# An antibody Fv against a DUF1707 domain

An arginine on a target helix sits where the antibody's heavy and light chains meet, touched by both. It belongs to a DUF1707 domain-containing protein from Actinopolymorpha rutila.

Target sequence: MTEAMTGAEMFLVRIGDAERGTCLDALTEHHRYGRLSAEECDRRQQAALEALTAADLGRLVADLPSLPTGVDRRVRRLAAR

Starting Fv: VH: DVQLQESGPGLVKPSQSLSLTCSVTGYSITSVDEWNWIRQFPGNKLEWMGYIDDNGDTNYNPSLKNRVSITRDTSKNQFFLKLNSVTAEDTARYYCTREDFSIFYWGQGTLVTVSA VL: DIVMTQSQKFMSTSVGDRVSITCKASQNIFQQLAWYQQKPGQSPKLLIYSTSSRHTGVPDRFTGSGSGTDFTLTINNMKSEDLADYFCQQTHDDPYTFGAGTKLELK

Backbone model:
Amino acid sequence: MTEAMTGAEMFLVRIGDAERGTCLDALTEHHRYGRLSAEECDRRQQAALEALTAADLGRLVADLPSLPTGVDRRVRRLAAR
Amino acid sequence: DVQLQESGPGLVKPSQSLSLTCSVTGYSITSVDEWNWIRQFPGNKLEWMGYIDDNGDTNYNPSLKNRVSITRDTSKNQFFLKLNSVTAEDTARYYCTREDFSIFYWGQGTLVTVSA
Amino acid sequence: DIVMTQSQKFMSTSVGDRVSITCKASQNIFQQLAWYQQKPGQSPKLLIYSTSSRHTGVPDRFTGSGSGTDFTLTINNMKSEDLADYFCQQTHDDPYTFGAGTKLELK
Repeated sequence: MTEAMTGAEMFLVRIGDAERGTCLDALTEHHRYGRLSAEECDRRQQAALEALTAADLGRLVADLPSLPTGVDRRVRRLAAR
Repeated sequence: DVQLQESGPGLVKPSQSLSLTCSVTGYSITSVDEWNWIRQFPGNKLEWMGYIDDNGDTNYNPSLKNRVSITRDTSKNQFFLKLNSVTAEDTARYYCTREDFSIFYWGQGTLVTVSA
Repeated sequence: DIVMTQSQKFMSTSVGDRVSITCKASQNIFQQLAWYQQKPGQSPKLLIYSTSSRHTGVPDRFTGSGSGTDFTLTINNMKSEDLADYFCQQTHDDPYTFGAGTKLELK
């Protein structure tokens, strides 16, 4: 399998377990801050585990106010790349 | 390859300010990342001092509150550390780093000694 | 601040051994944990990020494990070039904090 990042980058998955795991951690923190119910947090975490792209992960926090944590900052910056 | 190089005076007198420069080559400091200063004391203890990000926003270790400032000159692709009111306890090797997600790229470090 | 504790300051080992270095966080940092190797006169070298992801160029004999508050760096088939100081770092919350280090020595 050959990977390309130029114009074809829109067709290739570039995220891995570290990126998905960071999103899981961020969603848990949003729940701890009262931004998500336990049920919504679980649902978004399942979606993070199934994510294929940075945009998939970014959508899972996009409607939430930013947290003053490194983990939330990293998830949001993934989608900006 | 990204390269980071620290520079500045190796000796600073107590009560003065410590000023260091990080010169970055191979990558723009305005790209999506954080640009950190981390120091290592005698005895190897490491302390994160803060960062300036690609937007120019800063975040500092509260333990250094009011003494530290981090700035940049994007035209020279450099960022800077200023630490005010230094004492002998600020003697350390100072590193600049690029933080890309969870991956840190380190300069070689520069020793700063605070002594009368 | 999150305190990172490496309870073993020194570890004696032999070439070929399996060595485990531990790191404990004072609160849940999930998987936001990195391991560094540092040799005398050198800057820290990243080995493992996000608990278990090996950085590019790091030999397979280095593995990371754990979650939450308890983390382990394991070196399988220890080599003489692995003699160094090892530090953990949390990047969950600002300020980022480091363990005090574990020095790996030959018996």

All structures and binding effects here come from prediction, not from laboratory tests. Numbering is sequential along each chain rather than by an antibody scheme.

That central arginine is target R74. The target's nearby R73, R77 and R81 face acidic binder residues, while its helix carrying A18, T22, D25 and E29 lies mostly against the light chain. Each variant is built on and compared with the parent sequence, the best design so far.

## Variant 1

Q: Does heavy-chain D100E show enhanced affinity over the parent sequence?

A: No, predicted affinity is greatly diminished. In CDR-H3, D100 forms a salt bridge with target R81. Glutamate keeps the charge but adds a methylene, and the complex can no longer be placed reliably. Reach may matter here as well as charge. D100 stays.

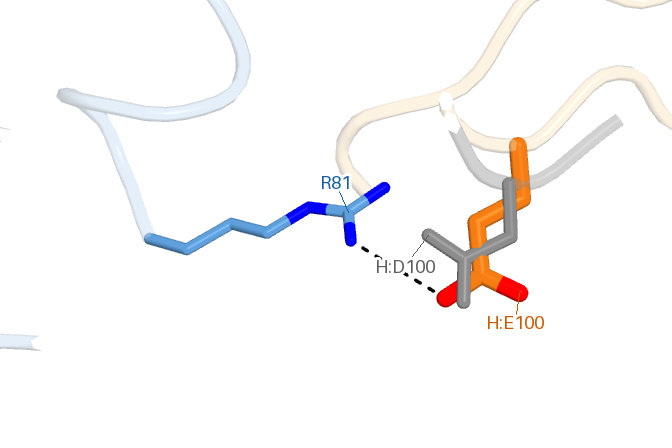
Heavy-chain D100E near target R81, with the old side chain gray, the new one orange and target residues blue. In every panel, a dashed line is a polar contact in that particular model; the text counts only contacts that most of the models share.

## Variant 2

Q: How does light-chain T91I + D93S change binding?

A: It boosts predicted binding. In CDR-L3, isoleucine keeps the backbone hydrogen bond to target R74 but trades threonine's side-chain hydrogen bond for packing, plausibly against the arginine's hydrocarbon stem. D93 only grazes target T69, and serine makes no lasting contact. The pair shares the credit, and both changes enter the parent sequence.

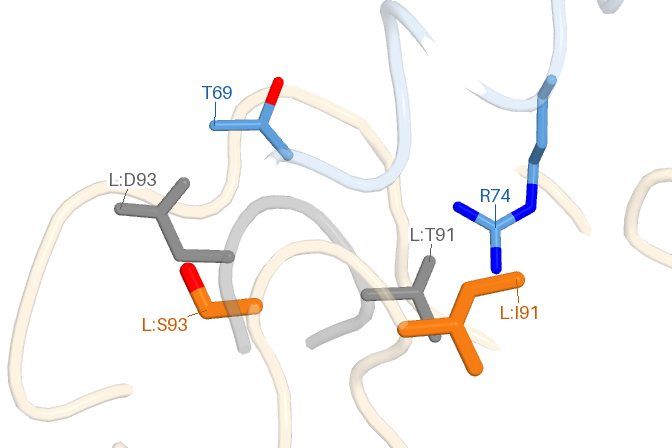
Light-chain T91I + D93S with target T69 and R74.

## Variant 3

Q: Is light-chain F30L + H92L a gain or a loss for binding?

A: Seemingly a gain, as modelled. In CDR-L1, L30 still rests on target D25 and T28 but gives up E29. In CDR-L3, L92 shifts its packing from target T69 to E29, keeps V71, and adds a backbone hydrogen bond with V71 beside the one with G70. Leucine may fit this patch better, though neither change is isolated. Both carry forward.

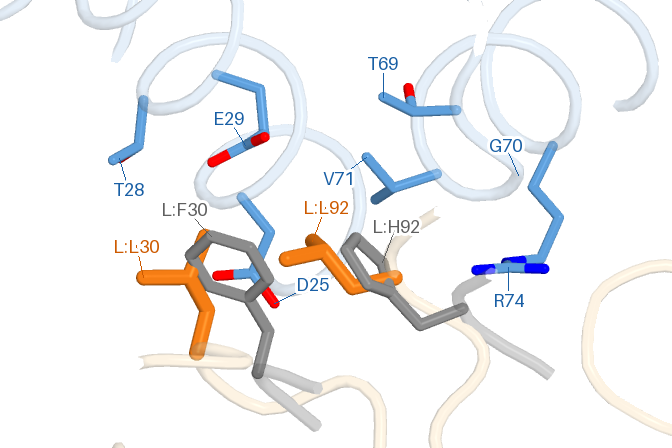
Light-chain F30L + H92L with target D25, T28, E29 and T69 to V71.

## Variant 4

Q: After heavy-chain D53N + S102G, does the binder attach better?

A: No, it is predicted to attach less well. Neutral asparagine in CDR-H2 loses D53's salt bridge and packing with target R77, and heavy-chain D54 loses its bridge too. Position 102 in CDR-H3 only brushes target R74 either way. Lost charge is the likelier cause, though glycine could also loosen the loop. Neither is kept.

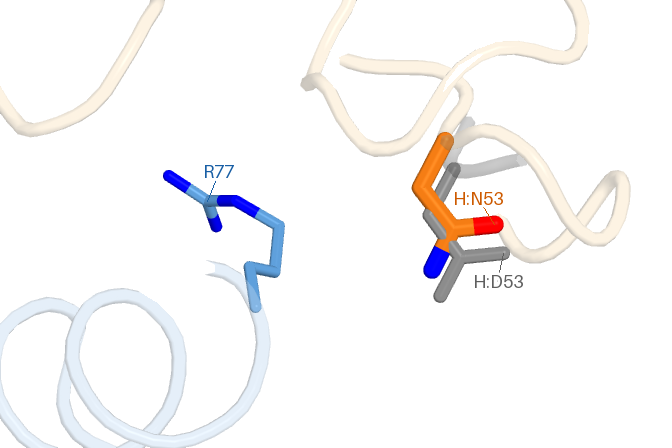
Heavy-chain D53N beside target R77.

## Variant 5

Q: What is the verdict on light-chain Y96L: tighter, looser or the same?

A: Looser, by prediction. This CDR-L3 tyrosine lies against target G70 and hydrogen-bonds to R73 and R74. Leucine, shorter and without a hydroxyl, hardly reaches R74. The position appears to need tyrosine's length and polar tip, so Y96 remains.

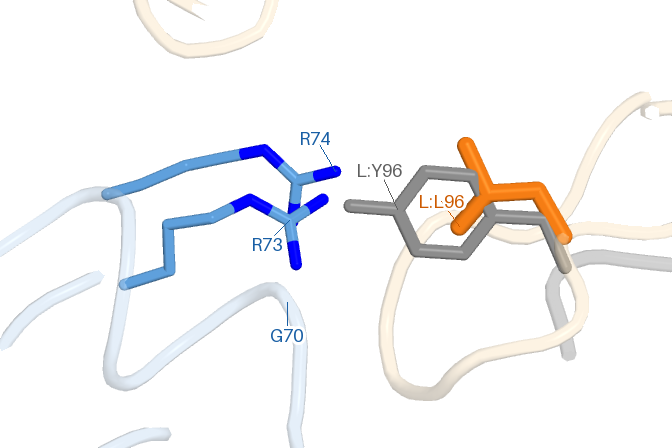
Light-chain Y96L with target G70, R73 and R74.

## Variant 6

Q: Does light-chain I91H enhance affinity?

A: No, computed affinity is diminished. Histidine keeps isoleucine's contacts with target R74 and even adds a hydrogen bond. However, heavy-chain F101 loses target A18, and light-chain Q32 loses its bond to target T22. The ring may unsettle its neighbors by more than the new bond repays. I91 stays.

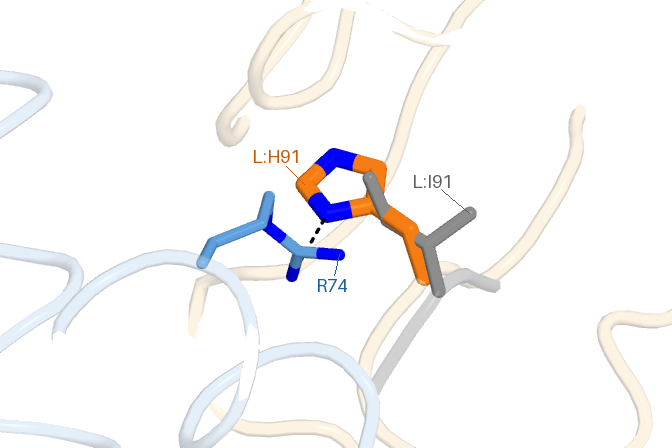
Light-chain I91H against target R74.

## Variant 7

Q: What does heavy-chain Y51N + F101H do to binding?

A: It severely erodes predicted binding. In CDR-H2, Y51 packs against and hydrogen-bonds to target R73, which asparagine scarcely reaches. In CDR-H3, F101 nestles among target A18, E19, T22, R74 and L78. The more polar histidine keeps only L78 and turns toward R81. Either loss could explain the result, and both changes are dropped.

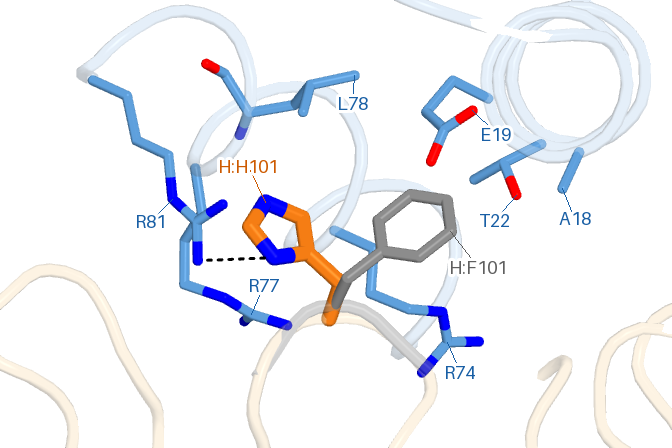
Heavy-chain F101H with target A18, E19, T22, R74, L78 and R81.

## Variant 8

Q: Would you call light-chain Q32R + I91Q a gain or a loss?

A: Seemingly a large loss in predicted binding, and the modelled arrangement is uncertain. In CDR-L1, Q32 hydrogen-bonds to target T22, D25 and R74, its amide able both to donate and to accept. Arginine only donates and brings positive charge near R74, while Q91 replaces nonpolar packing there. Either may be responsible, and the parent sequence stands.

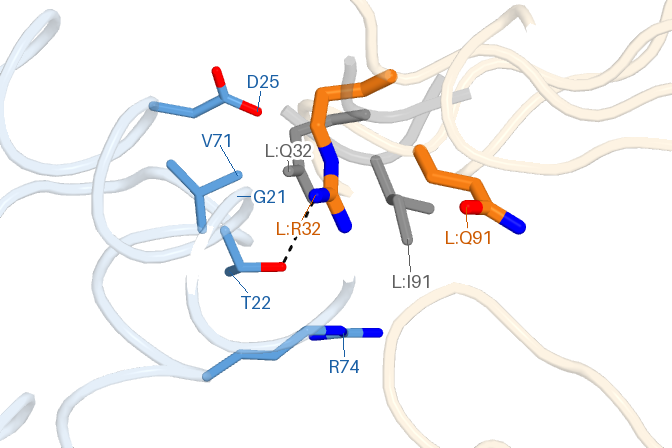
Light-chain Q32R + I91Q with target T22, D25, V71 and R74.

## Variant 9

Q: With heavy-chain D33E + light-chain L92V, does the binder attach better than before?

A: No, it is expected to attach less well. In CDR-H1, the longer glutamate loses D33's salt bridge to target R81. The shorter valine keeps the backbone bonds with target G70 and V71 but no longer packs against E29 or V71. Length may matter at both positions, though their effects cannot be separated. Neither change survives.

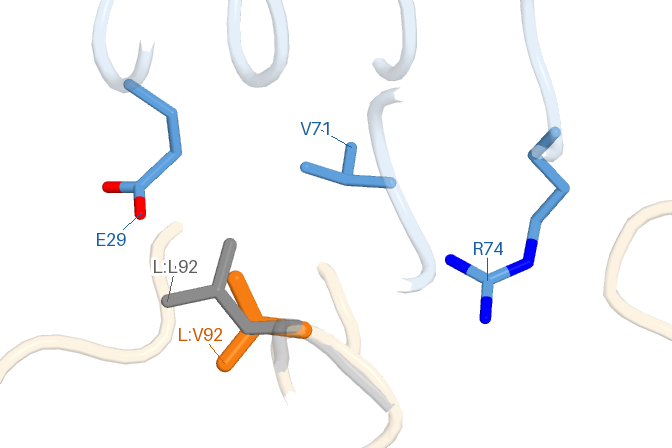
Light-chain L92V with target E29, V71 and R74.

## Variant 10

Q: Is binding tighter, looser or the same with light-chain S53H + I91L?

A: About the same, as computed. In CDR-L2, histidine settles onto target A18, which serine only skims. L91 retains the backbone bond to target R74 but loses isoleucine's packing. The effects may cancel, or both may be small. The parent sequence is unchanged.

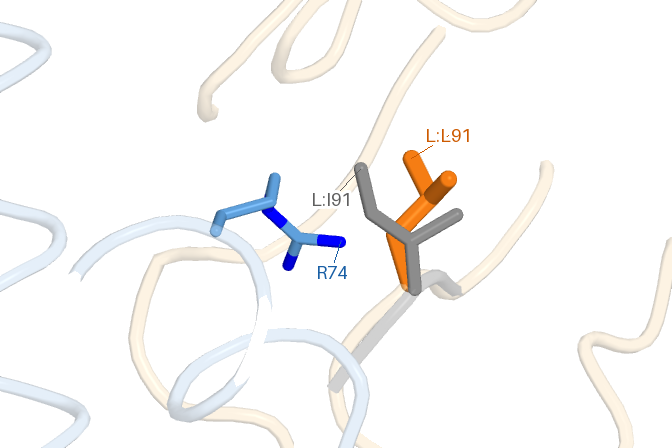
Light-chain I91L beside target R74.

## Variant 11

Q: Does light-chain D94T improve on the parent sequence's affinity?

A: No, predicted affinity falls. D94 in CDR-L3 forms a salt bridge with target R73, whereas uncharged threonine finds no lasting partner. Light-chain Q32 also loses its bonds to target T22 and R74. A negative charge seems useful here, and D94 stays.

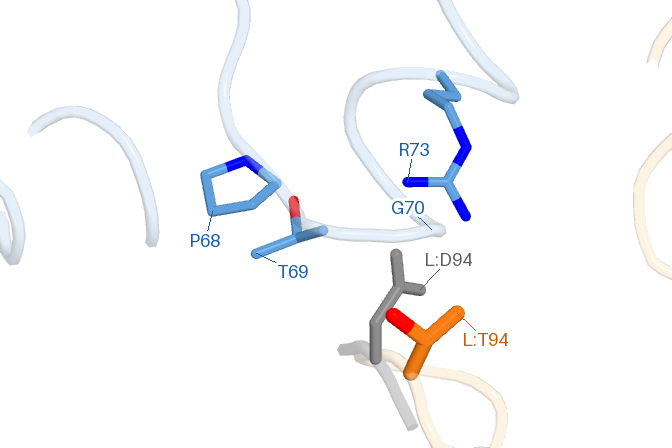
Light-chain D94T with target P68, T69, G70 and R73.

## Variant 12

Q: How is binding affected by heavy-chain F101K + light-chain I91L?

A: Predicted binding erodes sharply, and no dependable complex emerges. Lysine puts a positive charge where phenylalanine packs against target R74 and L78. Since L91 is tolerated in variant 10, albeit with another change, lysine is the likelier cause. Both are discarded.

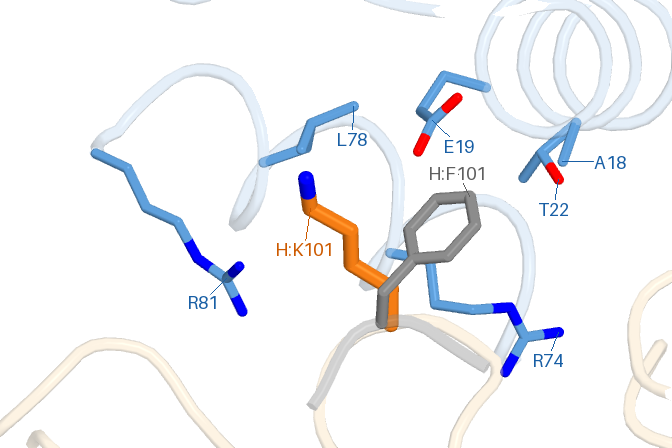
Heavy-chain F101K, overlaid on the parent sequence's pose, with target A18, E19, T22, R74 and L78.

## Variant 13

Q: Is light-chain L92M a gain or a loss?

A: Seemingly a large loss, as modelled. Methionine still touches target E29 and V71 and keeps the backbone bond with G70. The backbone bond with V71 disappears, as does heavy-chain V32's bond to target R81. Leucine's branched shape may seat the loop better, but these modest differences do not explain so large a drop. L92 remains.

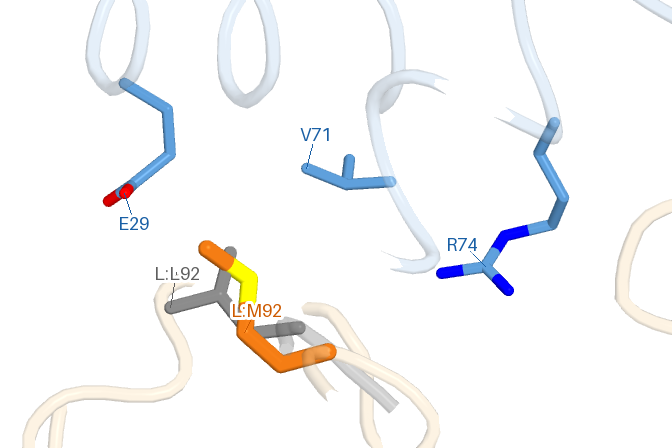
Light-chain L92M with target E29, V71 and R74.

## Variant 14

Q: After light-chain S50V, does the binder hold the target better?

A: Yes, it is predicted to attach better. In the parent sequence, this CDR-L2 serine only grazes target A18 and T22. Valine packs against A18, whose methyl group plausibly suits a small nonpolar partner. Light-chain Q31 also gains hydrogen bonds to target D25 and the G21 backbone. V50 joins the parent sequence.

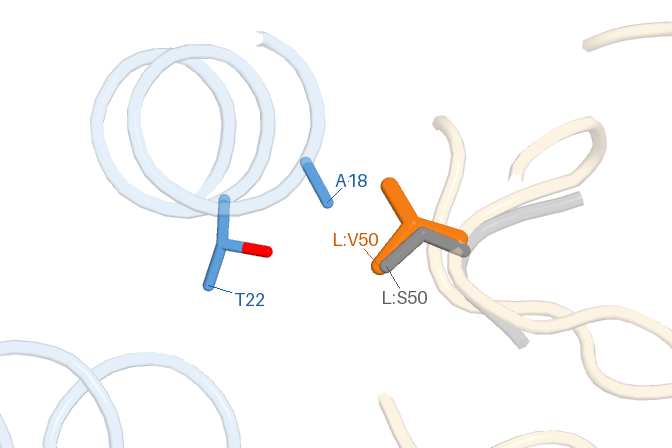
Light-chain S50V with target A18 and T22.

## Variant 15

Q: What is the verdict on light-chain I91S + L92H?

A: Much looser, by prediction. Serine swaps packing on target R74 for a hydrogen bond. Histidine bonds to target E29 but loses both packing and backbone pairing with V71. Heavy-chain E99 also loses its salt bridge to target R74. New polar contacts apparently fail to replace the nonpolar fit, and neither change is kept.

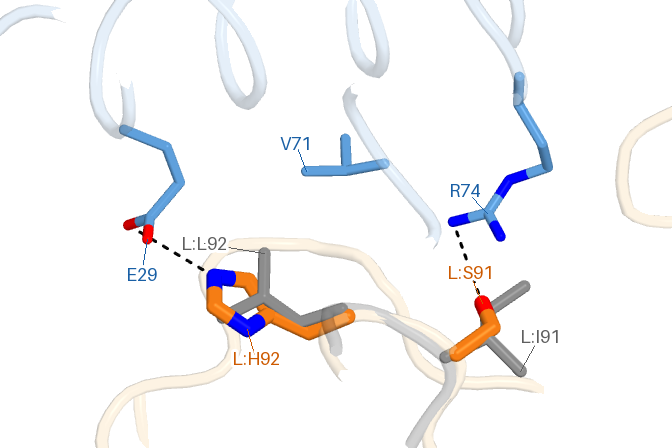
Light-chain I91S + L92H with target E29, V71 and R74.

## Variant 16

Q: Does heavy-chain F101W + light-chain L30Y enhance affinity?

A: No, computed affinity is diminished. Tryptophan keeps phenylalanine's partners and adds a hydrogen bond to the target's R74 backbone. Tyrosine gains packing and a hydrogen bond with target E29. Yet light-chain Q31 loses its side-chain hold on target D25. The larger rings may crowd the site, but the contacts give no clear explanation. Both are dropped.

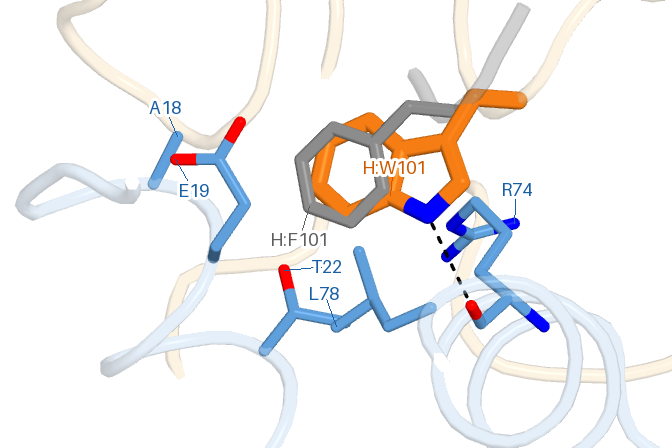
Heavy-chain F101W with target A18, E19, T22, R74 and L78.

## The best design

Variant 14 is the best overall and is predicted to bind far better than the start. It carries light-chain F30L + S50V + T91I + H92L + D93S, with the heavy chain unchanged.

Final Fv: VH: DVQLQESGPGLVKPSQSLSLTCSVTGYSITSVDEWNWIRQFPGNKLEWMGYIDDNGDTNYNPSLKNRVSITRDTSKNQFFLKLNSVTAEDTARYYCTREDFSIFYWGQGTLVTVSA VL: DIVMTQSQKFMSTSVGDRVSITCKASQNILQQLAWYQQKPGQSPKLLIYVTSSRHTGVPDRFTGSGSGTDFTLTINNMKSEDLADYFCQQILSDPYTFGAGTKLELK

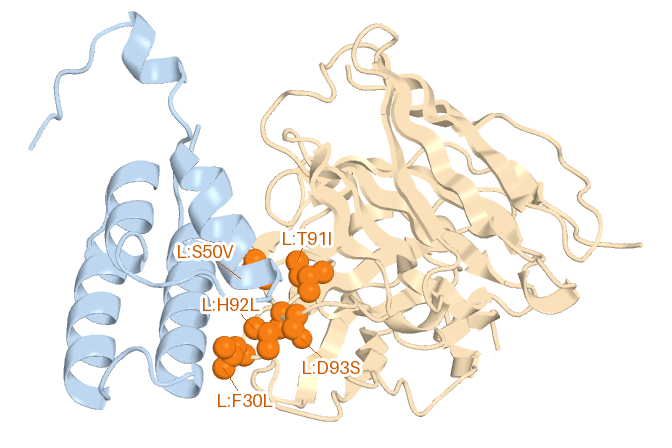
The final complex, with the target pale blue, the binder pale orange and side chains that differ from the start as orange spheres.

## What this target wants

The predictions favor acidic partners for the target's arginines: heavy-chain D33 and D100 for R81, heavy-chain D53 and D54 for R77, and light-chain D94 for R73. Heavy-chain E34 also bridges target R73 and R77, and heavy-chain E99 bridges R74, though neither is varied.

Around target R74, they favor phenylalanine at heavy-chain 101, a branched nonpolar residue at light-chain 91, and hydrogen bonds from light-chain Q32 and Y96, with heavy-chain Y51 against neighboring target R73. Modest aliphatic side chains suit the remaining light-chain contacts: V50 on target A18, L30 on target D25 and T28, and L92 on target E29 and V71. Several of these preferences rest on paired changes.

The predictions argue against neutralizing or lengthening the bridging aspartates, placing positive charge near target R74, and replacing light-chain L92, even with methionine. They also discourage trading a snug nonpolar fit for an extra hydrogen bond.